Designing a Minibinder Against YceD

The target is the large ribosomal RNA subunit accumulation protein YceD from Gammaproteobacteria.

Target sequence: MSASFPDLLDPKKAVAQRAVFEGEFALRRLPRLSQLLWRAEGEVPVEAVADPSGGLVRYRFEFGSDPDGRATVIGAVEANLPLRCQRCFERYDLAVNTEVSLALVTGLDEANALPPQYEPLMIEDRLMRPADLVEDELILAVPAIPRHPEGECEPPRVRAADASAPVRQQTLAPVEEASRHPFESLAALKTTRDDPESQD

Starting binder sequence: MITIARSKRRALALIREDDGSEYYALVKATDVRDGEYHAVREGDFYILYDADGDEVARVPPPSSSSRVRVSPRRR

Computed backbone of the complex, before any changes:
Amino acid sequence: MSASFPDLLDPKKAVAQRAVFEGEFALRRLPRLSQLLWRAEGEVPVEAVADPSGGLVRYRFEFGSDPDGRATVIGAVEANLPLRCQRCFERYDLAVNTEVSLALVTGLDEANALPPQYEPLMIEDRLMRPADLVEDELILAVPAIPRHPEGECEPPRVRAADASAPVRQQTLAPVEEASRHPFESLAALKTTRDDPESQD
Amino acid sequence: MITIARSKRRALALIREDDGSEYYALVKATDVRDGEYHAVREGDFYILYDADGDEVARVPPPSSSSRVRVSPRRR
């Protein structure tokens, strides 16, 4: 009796039918989540529609009622999310495997009155996009500060940390360059435009 | 100007736009506590600030399940 999610769903009808939905789809089809995911350096345009490089999300959602007659949705979502580590700034994948117990509510007063095992699913219109259920769970799983597990990366070492020591003499390595030289032809060498803009 | 309903993992923040429209934004419960917040629009998302002016969350664009219709109040 399970089916893939339709594009639009009547949650009250699905509850009455005790409908079960399961399937999988590409993470790139989730527009809100995509704003949180890692993007390739150099802005390689990853044309979402035809690009198979995106990961998949797997889901199962069961609509029904609890013993007290409350309309509920019990879900499970599984995915690997490509994120940018905020410690080392490299890509890492976050494994997500979550379960959620939602209760249908129509306003903040009802949401605030839910028993603690439930989270609110706000319903305002007759129809909803069920993919939002999956996307919401994934958004909730993204850490505020994504980072590799402890010990699996380090901050960029050559950066400010190494250069922050008080410099009495060493930093300027008597080269003082910054200045000197070989400016000589330096000038002509330029430089500049297609040069190492690594810079500065 | 933001009202929050909070559960164990998520909170719903009611955000009011300058044009009078309102929507519920999904926020992690760990990012917010009881108290006053305000939101500042940054392109396609909002940044939530607490009463001390510290950023506590970024709220993505609303989903269809986050929308709300609010009748005008008068008194």

All structures and binding outcomes here are computational predictions, and none has been measured.

1. Y24K/L26H changes two binder strand residues: Y24 lies against the target's L108 and M122, and L26 against its D136 and L140. Set against the starting design, the variant is a weaker predicted binder. It has no reliable placement, perhaps because polar side chains suit these largely hydrophobic patches poorly. The start remains the working design.

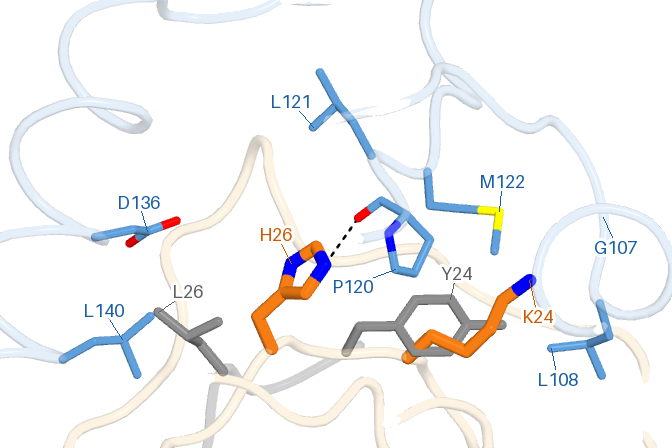
Y24K/L26H near the target's L108, M122, D136 and L140, with old side chains gray, new ones orange and target residues blue. These views use one predicted model apiece and draw its polar contacts as dashes; the text goes by what most predictions agree on, which may be fewer bonds.

2. K8H/Y24M replaces a loop lysine touching the target's E119 and the tyrosine on its L108 and M122. Per the model, this probably lowers affinity, so it is dropped. No dependable pose emerges, and losing either the positive charge or the aromatic ring could be responsible.

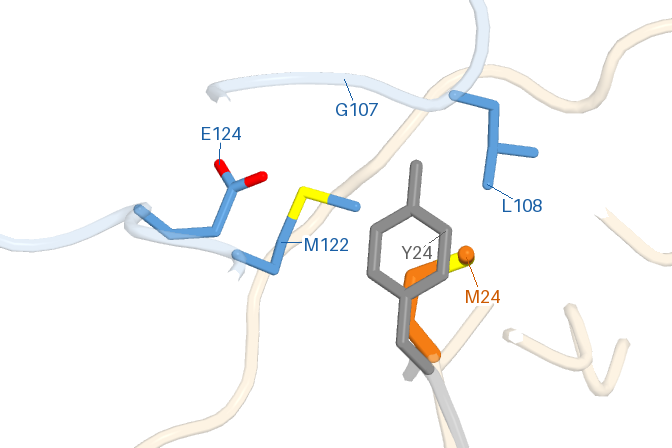
Y24M near the target's L108, M122 and E124.

3. S7G/P60I alters two loops, where S7 touches the target's E119 and P60 grazes its R32 and I139. With these mutations, predicted binding is weaker than for the working design, which stands. The placement is uncertain; adding glycine and removing proline may both loosen the backbone.

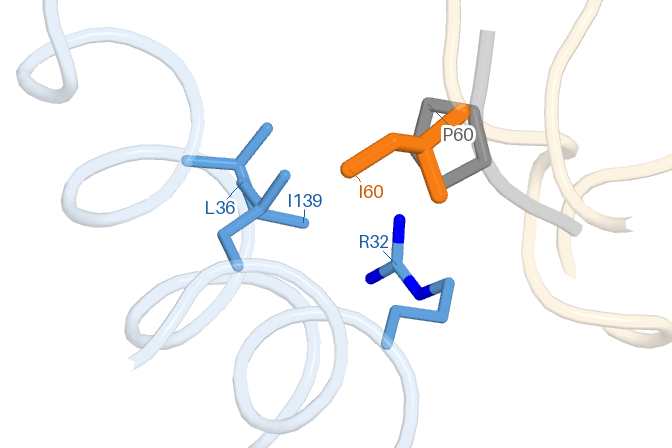
P60I near the target's R32, L36 and I139.

4. Y24I/L26M revisits the strand pair facing the target's L108, M122, D136 and L140. One would expect this variant to bind more tightly, and it becomes the working design. Both new residues keep the old partners. Binder S7 gains a hydrogen bond to the target's E119, while binder T3 and A5 leave its L108. Flexible, nonpolar methionine may fit well against L140, but neither mutation can be credited alone.

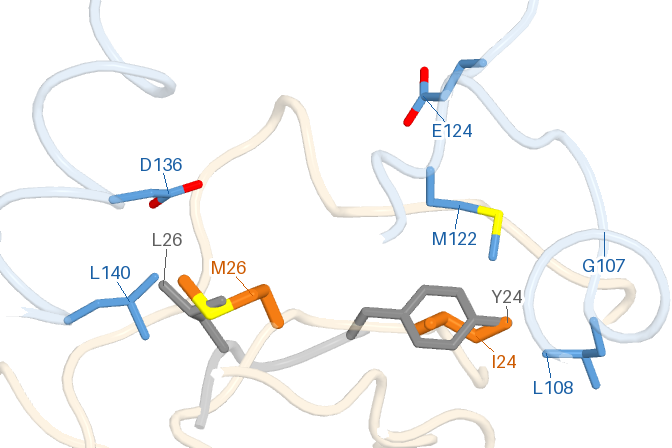
Y24I/L26M with the target's L108, M122, D136 and L140.

5. K8P/S63V changes a loop lysine that now has no lasting target contact and a helix serine touching the target's D132. The variant is a much stronger predicted binder and is carried forward. P8 makes no steady contact, while V63 rests on the target's L127, M128 and R129. Binder I24 gains packing and a backbone hydrogen bond with the target's E124, and binder F45 reaches its P31, though binder S7 loses packing on E119. Valine plausibly suits its greasier surroundings, and proline may stiffen its loop.

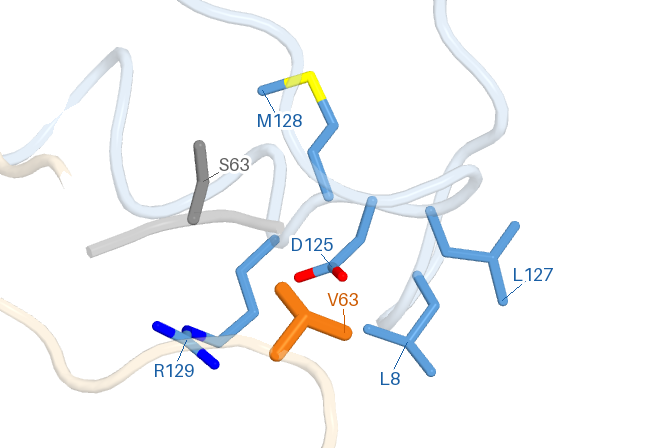
S63V beside the target's L127, M128 and R129.

6. E55F/P60I replaces a loop glutamate lacking steady target contact and the proline now seated on the target's R32 and D132. The model suggests a sharp fall in affinity, and the pair is discarded. Without a trustworthy pose, the cause is unclear, although only P60 had contacts to lose.

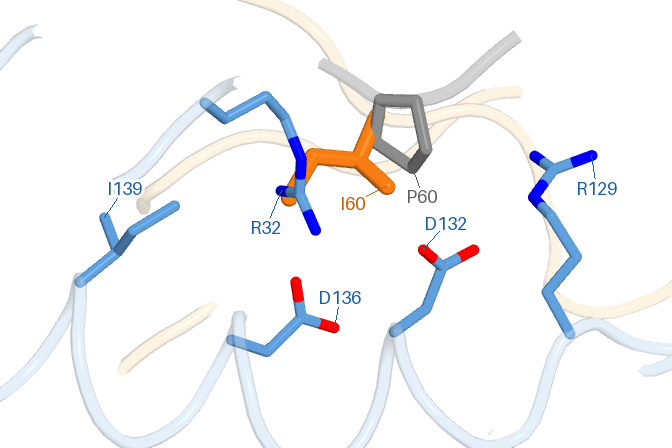
P60I near the target's R32, R129 and D132.

7. I24Y/P60I restores tyrosine where I24 touches the target's M122 and E124, and replaces the proline on its R32 and D132. Modelled binding is weaker, so the working design stays. In a shifted pose, Y24 adds the target's L108, while I60 trades D132 for P31. Binder K28 and S64 gain contacts, but V63 loses the target's L127. The proline may have been holding this stretch in register.

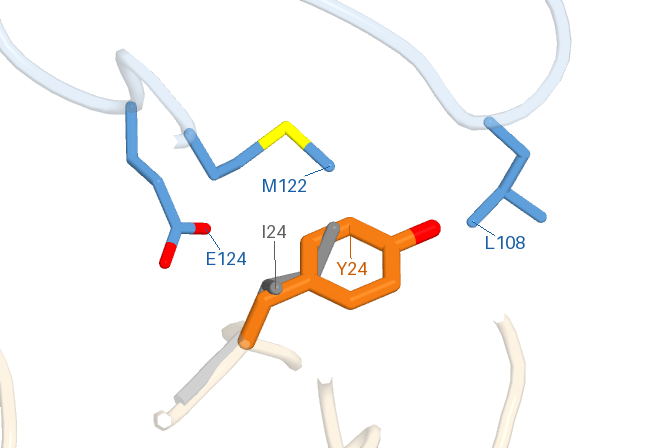
I24Y with the target's L108, M122 and E124.

8. K28S/P62A removes a strand lysine that lies against the target's L140 and hydrogen bonds to the backbone of its I139 and V142, plus a loop proline skimming its R129. One would expect far weaker binding, and the variant is set aside. It has no convincing placement. Serine is probably too short for lysine's hydrogen bonds, though P62A may also contribute.

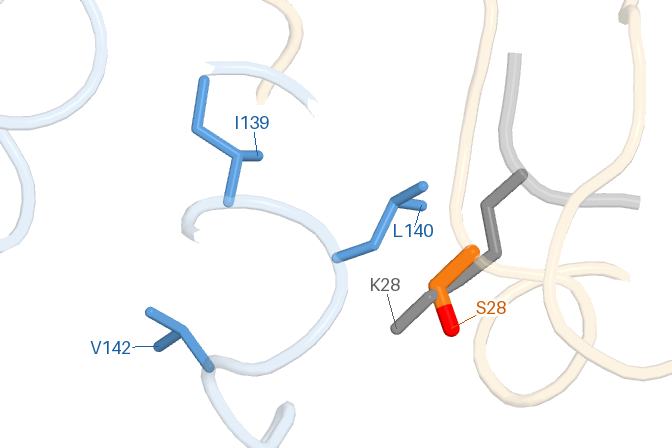
K28S near the target's I139, L140 and V142.

9. R10K/P60E changes a strand arginine that touches the target's L140 and forms salt bridges with its E119 and E137, along with the proline on its R32 and D132. This is a much weaker predicted binder and is not kept. No reliable complex forms in the model. Lysine may bridge two glutamates less well than arginine's broad head, and the new glutamate could repel D132.

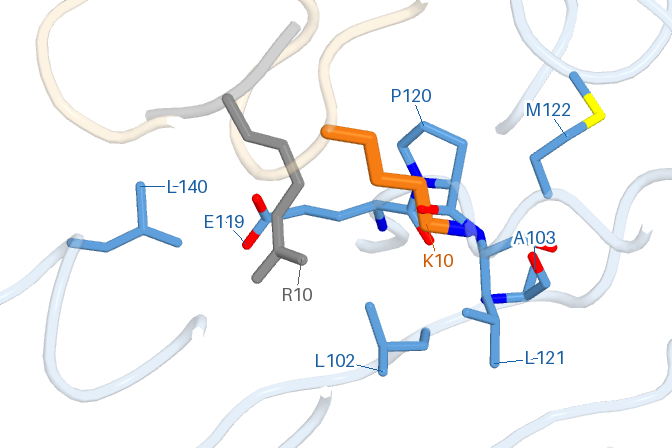
R10K near the target's E119, P120 and L140.

10. I24M/P60I replaces the isoleucine on the target's M122 and E124 and the proline on its R32 and D132. Per the model, affinity probably drops steeply, so neither is retained. The pose is unresolved. Design 7 differs only at position 24 and loses less, suggesting tyrosine serves better there than methionine.

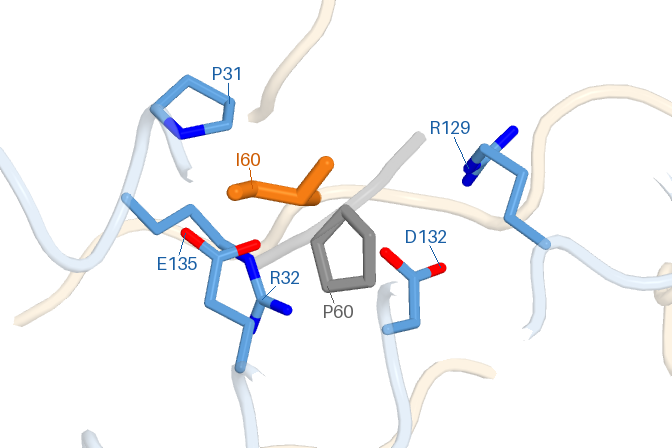
P60I near the target's P31, R32 and D132.

11. I4V/K28G shortens a loop isoleucine that touches the target's L108 and bonds through its backbone to N112, and removes the lysine engaging the target's I139, L140 and V142. Predicted binding is far weaker, and the working design is unchanged. No firm placement emerges. As in design 8, losing lysine's reach is a plausible but unisolated cause.

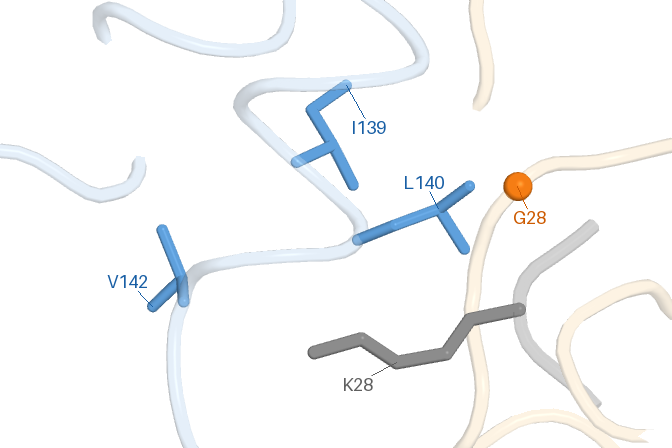
K28G near the target's I139, L140 and V142.

12. F45D/P62Q replaces a strand phenylalanine covering the target's P31, R32 and Q35, and the proline brushing its R129. One would expect much looser binding, and the pair is dropped. D45 holds no steady contact, and Q62 only grazes the target's R32. The binder shifts, gaining contacts through T3, A5 and S7 but losing others, including I24's hydrogen bond to the target's E124. A small, charged aspartate probably cannot replace the ring's broad surface.

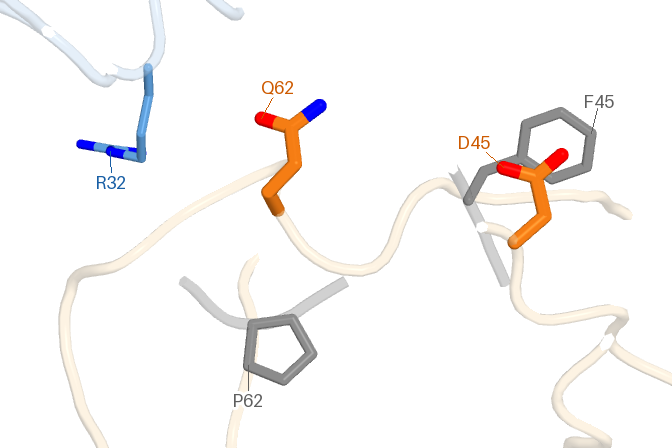
F45D/P62Q near the target's R32.

13. I24N/P62Y changes the isoleucine on the target's M122 and E124 and the proline at the edge of its R129. The variant is a far weaker predicted binder and is discarded. Its placement is uncertain. Polar asparagine may suit M122 poorly, and losing the proline may also matter.

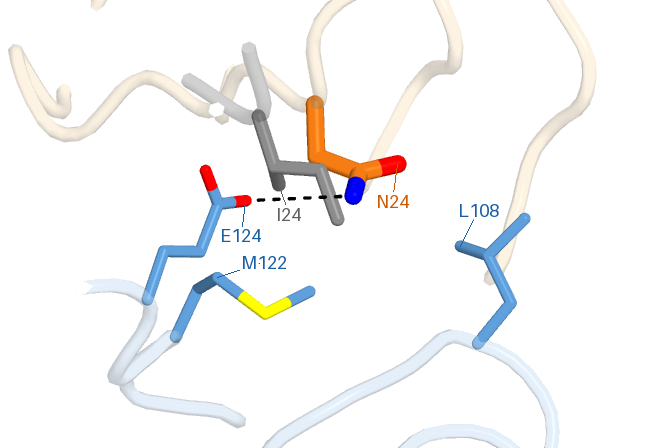
I24N near the target's L108, M122 and E124.

14. I24Y/E55F changes that same isoleucine on the target's M122 and E124, and the loop glutamate with no lasting contact. The model indicates higher affinity, making this the working design. Y24 keeps both partners and the backbone hydrogen bond, and its larger ring also reaches the target's L108. F55 makes no steady contact, so any contribution is unexplained. Binder S7 and K28 gain packing, while R58 loses a hydrogen bond to the target's Q35 and V63 leaves its L127. Both mutations lose when paired with P60I, which implicates P60I in designs 6 and 7.

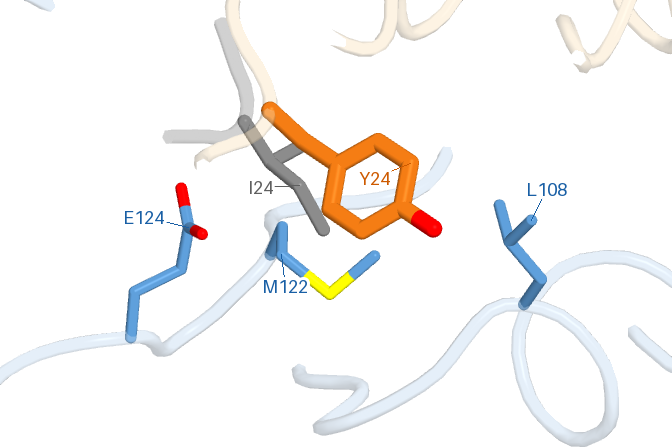
I24Y beside the target's L108, M122 and E124.

15. D52N/P60I neutralizes a loop aspartate without steady target contact and replaces the proline on the target's R32 and D132. Computed binding is much weaker, and the working design stands. N52 stays off the target, I60 again exchanges D132 for P31, and binder D44 loses P31. Isoleucine seems to seat this loop differently.

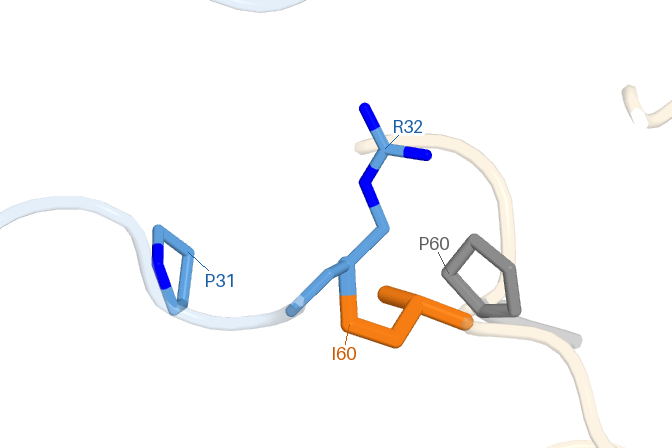
P60I with the target's P31 and R32.

16. D54N/P60I neutralizes another loop aspartate lacking lasting contact and again replaces the proline on the target's R32 and D132. One would expect far weaker binding, so it is not adopted. There is no credible pose. Every design containing P60I has lost ground, pointing to the proline's importance, although that mutation never appears alone.

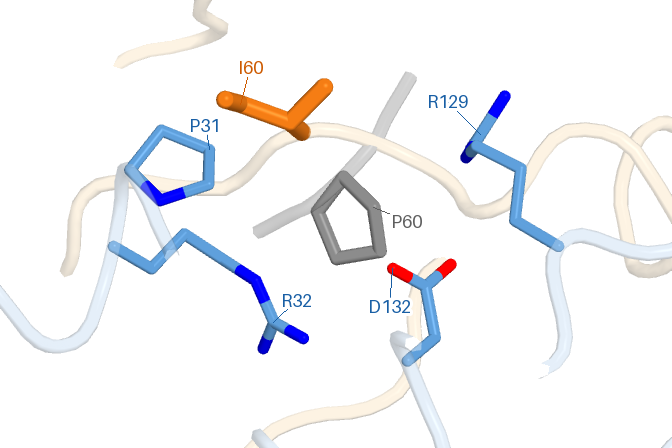
P60I near the target's R32, R129 and D132.

17. R58M/P61L replaces a strand arginine lying against the target's R32 and Q35, and a loop proline whose backbone hydrogen bonds to its R129. This is a much weaker predicted binder and is dropped. Both new residues keep those contacts, and binder S64 gains hydrogen bonds to the target's D125. However, binder D44, F45 and P60 lose the target's P31, Q35 and D132, respectively, so the damage may be indirect.

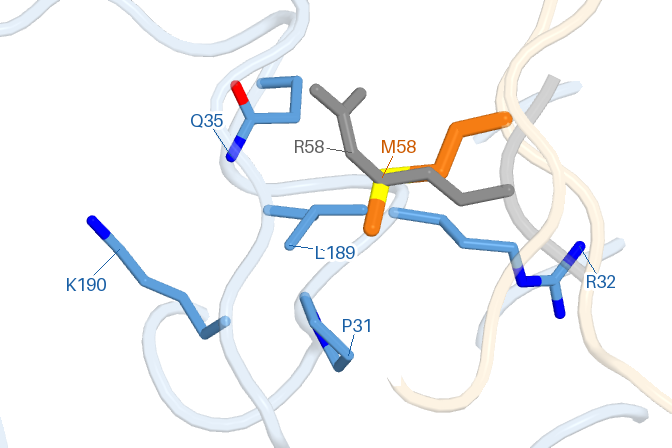
R58M with the target's P31, R32 and Q35.

The best overall is design 14, predicted to bind far more strongly than the start. It carries K8P/L26M/E55F/S63V, with tyrosine back at position 24.

Final binder sequence: MITIARSPRRALALIREDDGSEYYAMVKATDVRDGEYHAVREGDFYILYDADGDFVARVPPPVSSSRVRVSPRRR

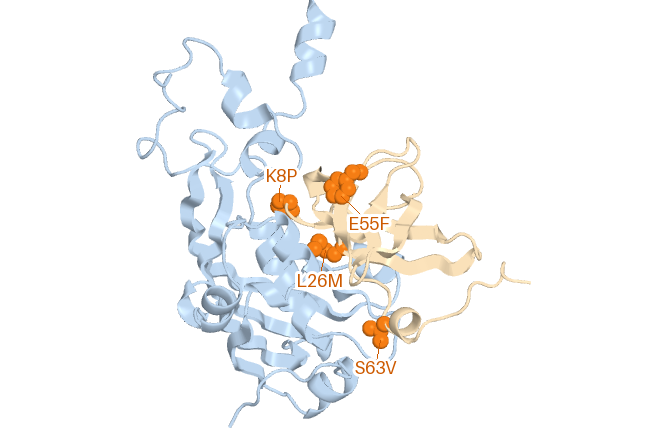
The final complex, with the target pale blue, the binder pale orange and side chains that differ from the start as orange spheres.

The predictions favor binder arginines at 9 and 10 to pair with the target's E119 and E137, supported by S7's hydrogen bond to E119. They favor hydrophobic cover alongside: binder L12 on the target's P120 and M122, Y24 spanning its L108, M122 and E124, and M26 on its D136 and L140. Binder position 28 appears to need lysine's reach to the target's I139 and V142 backbone.

Around the target's P31, R32 and Q35, the predictions favor an aromatic binder residue at 45, with R58 nearby. They also favor keeping binder prolines 60 to 62, followed by a small hydrophobic residue at 63 against the target's M128 and R129. Because the mutations come in pairs, these preferences are inferences. The changes to avoid appear to be lysine or asparagine at 24, histidine at 26, shortening K28, exchanging R10 for lysine, placing an acid at 45 and, most consistently, replacing P60.